Student: The target is a bacterial YacP-like NYN domain protein: MVKYIVDGHNTINSIPDYIYILEKNYPNCLERIIDDCENYSLKKKIKIHLIFDGNQPFQIPQTNKDLNIFFSGNQKDADTIIIEKAKSMKNAIIITNDKDLRRQIVSFGCKYLSPDEFYDLIISKNKKTSKSNELNAKKTGLSIQEAHWWKKEMLKEINKKEKK

The starting nanobody, numbered sequentially along its chain, is: QVQLVESVGGLVQPGDSLRLSCAASGPTPRPYTMAWFRQVPGKEREFVSHISSAGFTRYADSVEGRFTISRDSAKRTVYLQMNTLAPEDTAAYYCAASDRFVEEPSSLGNWDSWGQGTLVTVSS

Predicted structure:
């Protein structure tokens, strides 16, 4: 049973974290929201339909069966797809800030949440800082002793080959 | 909290192929965002490839077309298939993991956990 039907572009354009990525790289933004929805679907064991306007801009890897991604193409818009799904999936919650869409789906008996409310549900609050992670990464690099050992082992392997 | 264990590397000839694996063990059932980095002595770790939780991949320019990152069907092990190896690919290879999407995979600070590294030597 589908739990959420997500108005994809409306959600992207409503969330500062997504807008920041969108302004730099549209494909990267699509990858991010798809990843977020995939992780949440797996974590909560729920079905999500993620709906975008327009044509699919690049190849999307096969996700788990509980996340379905739809592109409306040239002949429909995302609102049309969302409305059709809302009529058949009355227990689903529609994610959008679009007031006209909200009015229509409420007339079918459906509920909605804002993109902000949905984003709060799907995003982990326990983030490590980039500075802390960078320091940890540098600590796990080769020490001077390890670098000398590695160099020595590599030279041994080269010398073995030449001896043949 | 994620433990990462890389496979044994190897010594190969130029033009050969080698496949590395990295097994992730941890409390979560979801796939991690995983990456491969490499390092030669005296230089910083450099990005090789990553695969996001949903399966999106990226490659450094120097390896694109030759290396392929993939994940097993259980999504616990990540592979790096290295084809057409050259002496400049000689390095210690490290896997890395993050529990979230990584927008800048080449940035070392975005990765939460690291493997111990494995040596790959391509003879000259």
């Amino acid at each position: 049973m589908v739990k959420y039907i997500v108005d994809g572009h409306n959600t992207i354009n409503s969330i500062p974290d997504y807008i920041y990525i969108l302004e730099k790289n549209y494909p990267n933004c699509l990858e991010r929201i798809i990843d977020d929805c995939e992780n949440y679907s797996l974590k909560k064991k729920i079905k999500i339909h993620l709906i975008f306007d327009g044509n699919q801009p690049f190849q999307i890897p096969q996700t788990n069966k509980d996340l379905n991604i739809f592109f409306s193409g040239n002949q429909k818009d995302a609102d049309t797809i969302i409305i059709e799904k809302a009529k058949s999936m009355k227990n689903a919650i529609i994610i959008t800030n679009d007031k006209d869409l909200r009015r229509q789906i409420v007339s079918f008996g459906c509920k909605y949440l804002s993109p902000d409310e949905f984003y709060d549900l799907i995003i982990s609050k326990n983030k490590k800082t980039s500075k802390s992670n960078e320091l940890n990464a540098k600590k796990t690099g080769l020490s001077i002793q390890e670098a000398h050992w590695w160099k020595k082992e590599m030279l041994k392997e080269i010398n073995k080959k030449e001896k043949k | 909290q994620v433990q990462l264990v890389e496979s044994v590397g190897g010594l190969v000839q130029p033009g050969d192929s080698l496949r590395l694996s990295c097994a992730a063990s941890g409390p979560t059932p979801r796939p991690y965002t995983m990456a491969w980095f490499r390092q030669v002595p005296g230089k910083e770790r450099e990005f090789v490839s990553h695969i996001s939780s949903a399966g999106f991949t990226r490659y450094a320019d120097s390896v694109e077309g030759r290396f392929t990152i993939s994940r097993d069907s259980a999504k616990r092990t990540v592979y790096l298939q290295m084809n057409t190896l050259a002496p400049e690919d000689t390095a210690a290879y490290y896997c890395a993991a993050s529990d979230r999407f990584v927008e800048e995979p080449s940035s070392l600070g975005n990765w939460d956990s690291w493997g111990q590294g494995t040596l790959v030597t391509v003879s000259s």

Tutor: All structures and binding changes here are computed predictions, not measurements.

Student: What do S107R and G109S in CDR3 do in the first trial?

Tutor: The pair ranks better and becomes the reference. Neither new side chain touches the target steadily, and position 109 loses its backbone hydrogen bond to target N133. However, the pose shifts, bringing the binder's Y32 against target D35, D36 and N39, so the benefit may be indirect.

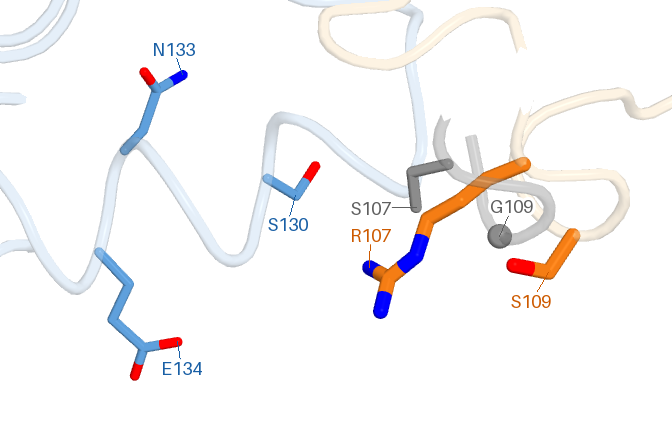
S107R and G109S near target S130, N133 and E134, with old side chains gray, new ones orange and target residues blue. Each close-up shows one of several predicted models, with close polar atoms joined by dashes; the discussion ignores those that don't recur across predictions.

Student: What about Y32S in CDR1 with D112E in CDR3?

Tutor: Predicted binding is weaker. Tyrosine lies along that helical patch and hydrogen-bonds to target D36, whereas serine keeps only a bond to N39. Position 112 makes no steady contact either way, so the lost ring is the likelier cause.

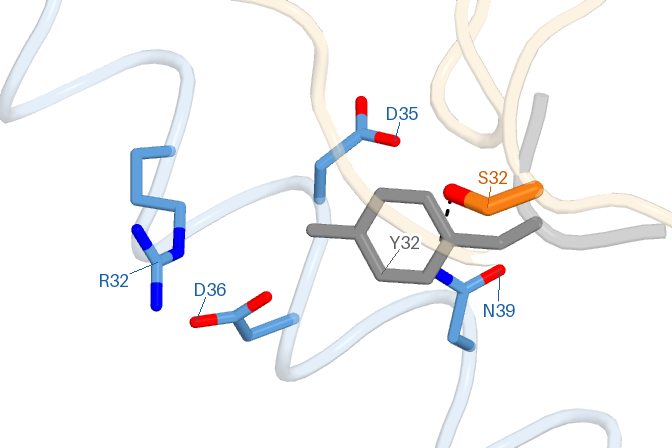
Y32S beside target D35, D36 and N39.

Student: And Y32S with R100K and D112G in CDR3?

Tutor: That also ranks worse. Neither CDR3 position engages the target before or after, and serine again gives up D35 and D36. The shared mutation strengthens the case for tyrosine without isolating it.

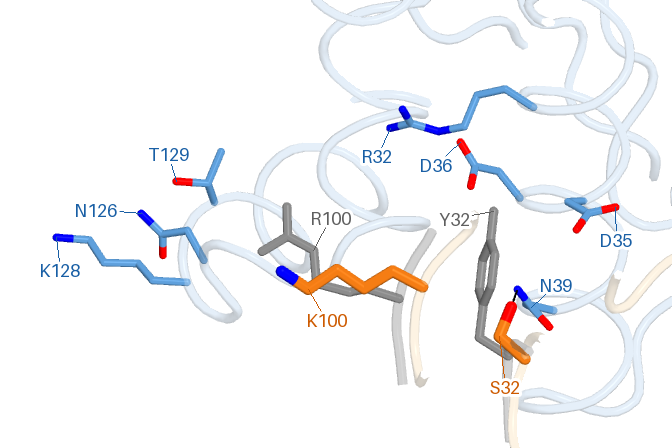
Y32S and R100K with target D35, D36, N39 and K128.

Student: What does R58A in CDR2 do alone?

Tutor: It brings a large predicted loss. Arginine forms a salt bridge with target E31 and a hydrogen bond with N28. Alanine can supply neither, and the nanobody adopts a different pose, suggesting that this charge helps anchor it.

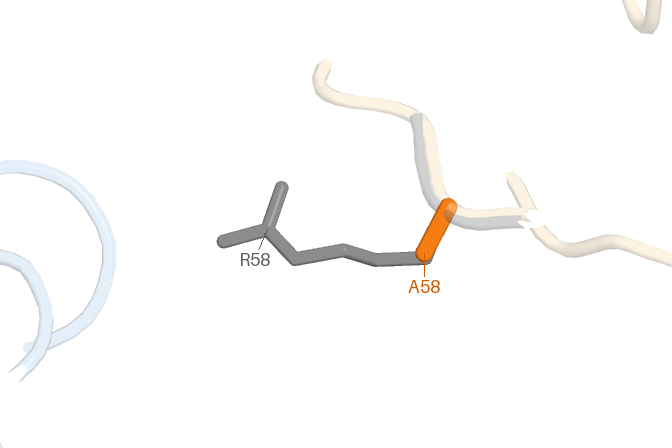
R58A, with the old binder laid onto the new pose and no target residue close enough to draw.

Student: How do S52P and A54S in CDR2 fare?

Tutor: They rank far worse. In the reference, the binder's S52 and the backbone of A54 both hydrogen-bond to target D35, while A54 nestles against I34 and E38. Proline lacks serine's hydroxyl and may distort the loop, but the variant's placement is too uncertain to tell.

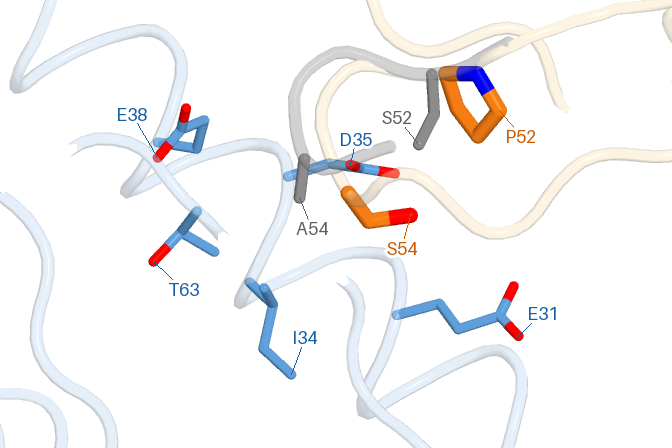
S52P and A54S laid onto the earlier pose, near target I34, D35 and E38.

Student: Suppose we combine S53G in CDR2 with R100I.

Tutor: That is predicted to diminish binding sharply. S53 sits against target D35 and N39, hydrogen-bonding to both, while glycine only grazes D35 and E38. Isoleucine gains a contact with target K128, apparently too little to offset a looser CDR2.

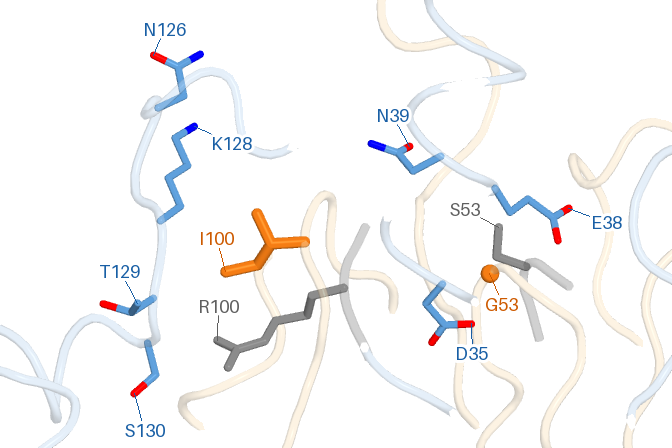
S53G and R100I with target D35, E38, N39 and K128.

Student: What about F101W in CDR3?

Tutor: It is predicted to boost binding and is carried forward. Phenylalanine rests against target R32 alone. Tryptophan's larger ring also reaches I21, N28 and D35, and its ring NH offers a donor that plausibly explains a new hydrogen bond to D35.

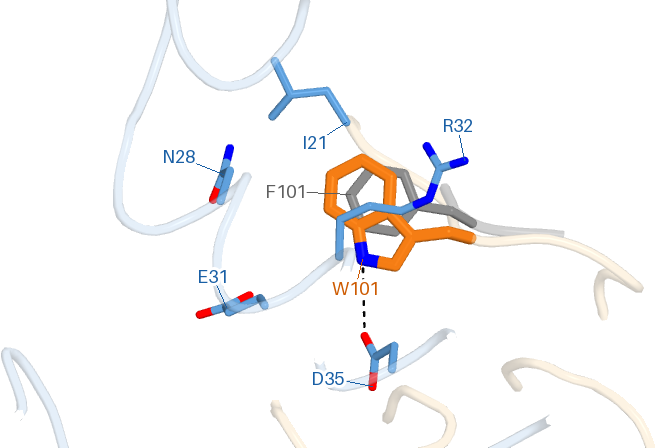
F101W near target I21, N28, R32 and D35, with the old binder laid onto the new pose.

Student: How does Y32L with S52V compare?

Tutor: It ranks worse than the new reference. Leucine loses tyrosine's contacts, and valine touches target D35 without serine's hydrogen bond. The binder's W101 loses its bond to D35 too. Hydrocarbon side chains seem poor partners for this acidic patch.

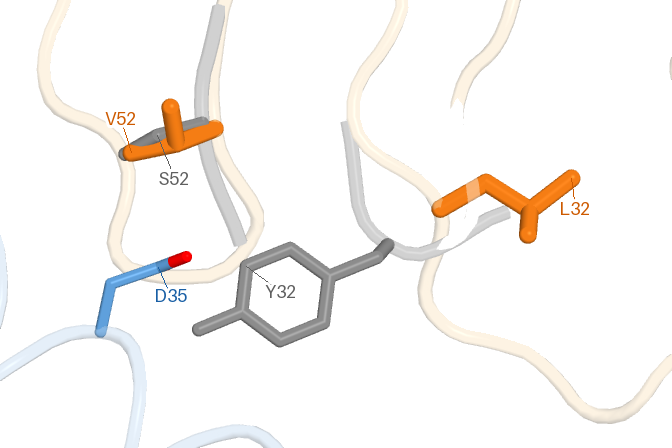
Y32L and S52V near target D35, with the old binder laid onto the new pose.

Student: And R30Q in CDR1 with A54F?

Tutor: Predicted binding is much weaker. Glutamine loses arginine's hydrogen bond to the backbone of target N39. In a different pose, F54 meets target E31, I34, F58, I60 and P61, the patch that the binder's F56 ordinarily covers. The ring may be too big for alanine's place, though either mutation could contribute.

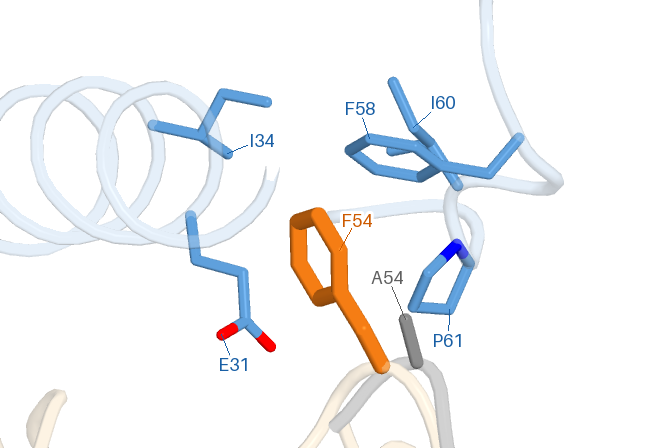
A54F against target I34, F58, I60 and P61, with the old binder laid onto the new pose.

Student: What happens with T33H in CDR1 and the reversion S109G?

Tutor: The result is a predicted loss. Threonine has no steady contact, histidine merely brushes target D35, and position 109 stays unengaged. The neighboring Y32 loses its hydrogen bonds to target D36, perhaps because histidine crowds it.

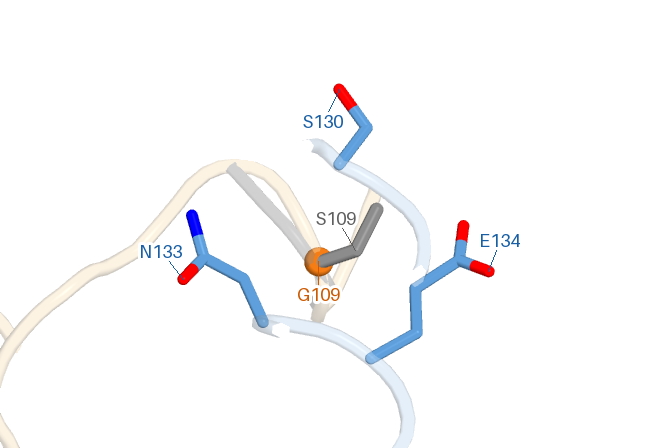
S109G near target S130, N133 and E134, with the old binder laid onto the new pose.

Student: What about T28D in CDR1 with S53K?

Tutor: They are predicted to be very damaging. Position 28 stays out of contact. Lysine forms salt bridges with target D35 and E38, where serine simply touches D35, but the pose changes. Complementary charge apparently cannot replace a close fit.

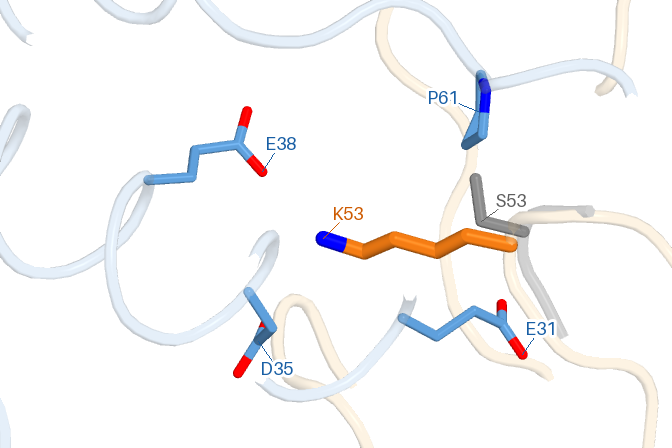
S53K near target D35 and E38, with the old binder laid onto the new pose.

Student: And T33A and S109G, together with N110V in CDR3?

Tutor: These rank better, and all three enter the reference. G109 regains its backbone hydrogen bond to target N133, which V110 only skims, and position 33 remains out of contact. The binder's framework residues Q39 and P41 also settle against target L142. Since S109G appears in a losing trial too, it cannot take the credit alone.

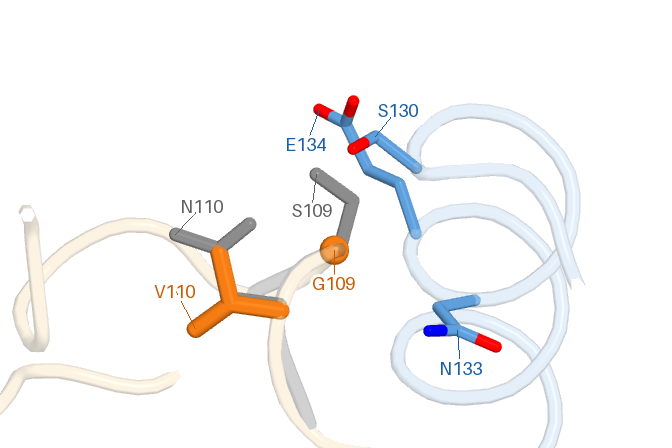
S109G and N110V near target N133 and E134, with the old binder laid onto the new pose.

Student: What follows from Y32K, W101F and D112A?

Tutor: A large predicted loss. Lysine pairs with target D35 and E38 but drops tyrosine's bonds to D36. Phenylalanine gives up target I21, and alanine loses the hydrogen bond that D112 now makes to target N133. CDR2 also slips from D35 toward E31, so the blame is hard to divide.

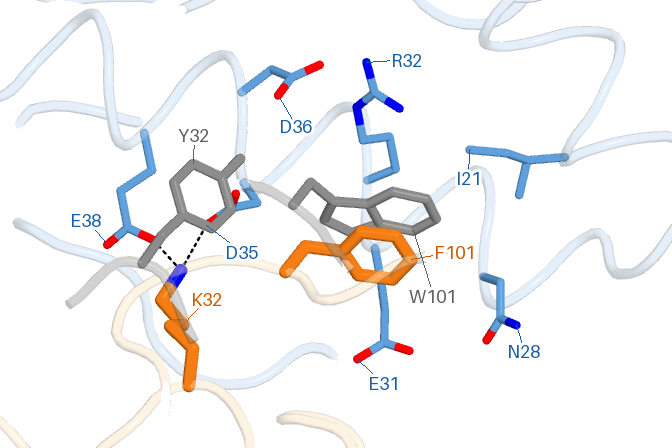
Y32K and W101F with target I21, D35, D36 and E38.

Student: How about S52G and S53P, plus E103R in CDR3?

Tutor: They rank far worse, with no reliable placement. Glycine removes the hydroxyl that bonds to target D35, and proline has no backbone NH to offer it. Arginine also puts a positive charge where glutamate pairs with target K24. Any of these could matter.

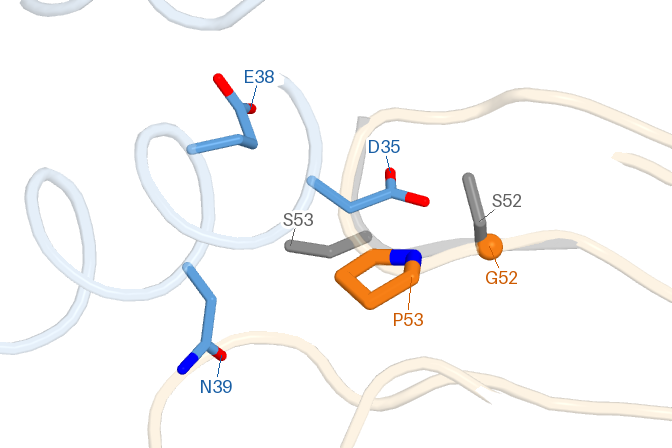
S52G and S53P laid onto the earlier pose, near target D35, E38 and N39.

Student: What do A54K and F56I in CDR2 do?

Tutor: Predicted binding is far weaker, and the pose is again uncertain. The binder's F56 spreads over target I34, F58, I60 and P61, a hydrophobic surface that isoleucine probably covers less well. Lysine may also overfill alanine's spot beside target D35.

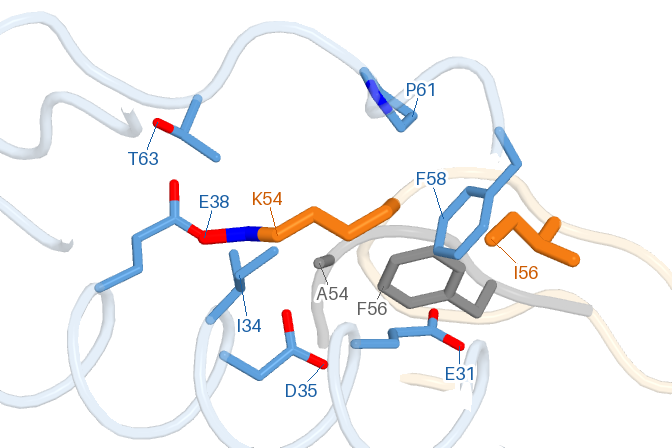
A54K and F56I with target I34, D35, F58 and P61.

Student: What about Y32V, G55V in CDR2 and L108V in CDR3?

Tutor: The combination ranks worse. V55 makes firmer contact with target P61 than glycine does, but V32 hardly reaches the D35 patch, and V108 loses leucine's contact with target A137. The framework also leaves target L142. Those losses seem to outweigh the added contact.

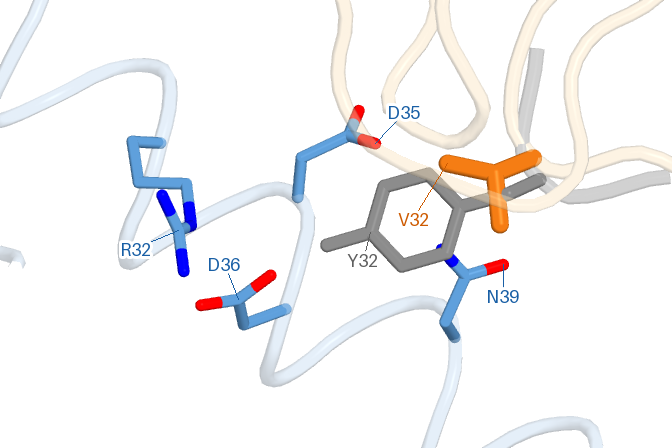
Y32V beside target D35, D36 and N39.

Student: And S53R, with D99S and W101Q in CDR3?

Tutor: They are predicted to diminish binding greatly, leaving no dependable pose. The binder's D99 only grazes target N126, so the likelier causes are arginine crowding serine's place at target D35 and glutamine removing the ring that spans I21 and R32.

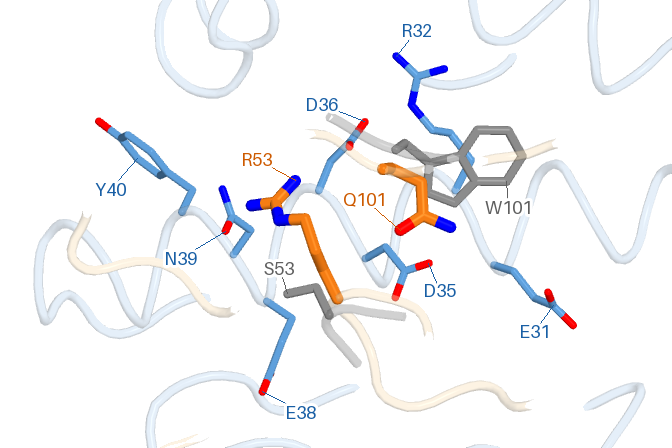
S53R and W101Q laid onto the earlier pose, near target R32, D35 and N39.

Student: Which design is best overall?

Tutor: The reference from trial 12, carrying T33A, F101W, S107R and N110V, with G109 restored. It ranks far better than the start, and its predicted interface is confident: QVQLVESVGGLVQPGDSLRLSCAASGPTPRPYAMAWFRQVPGKEREFVSHISSAGFTRYADSVEGRFTISRDSAKRTVYLQMNTLAPEDTAAYYCAASDRWVEEPSRLGVWDSWGQGTLVTVSS

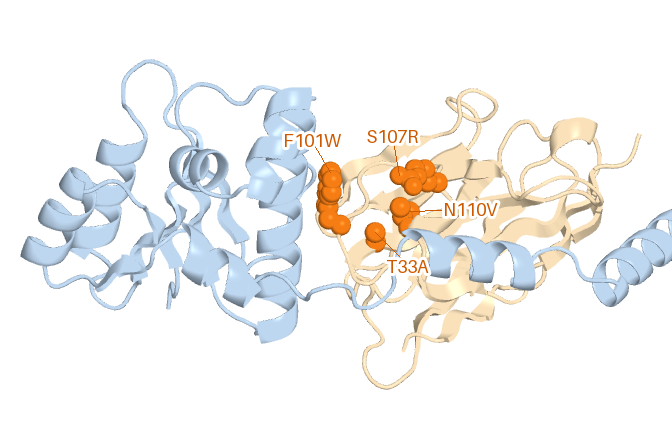
The final complex, with the target pale blue, the binder pale orange and side chains differing from the start as orange spheres.

Student: So what does this target want from a binder?

Tutor: The predictions favor a close fit around target D35, with small residues in CDR2 (S52, S53 and A54) and hydrogen-bonding aromatics at Y32 and W101. They favor F56 over the hydrophobic patch, R58 opposite target E31 and E103 opposite K24. The evidence is cleanest for R58 and W101, the positions mutated alone.

Further along, the binder's L108, G109 and D112 meet target A137 and N133. Its framework reaches target T140, L142 and W150, though no trial mutates those framework residues.

The predictions argue against bulk, proline or glycine at binder positions 52 to 54, against stripping the aromatic rings, and against adding long positive side chains merely because the surface is acidic.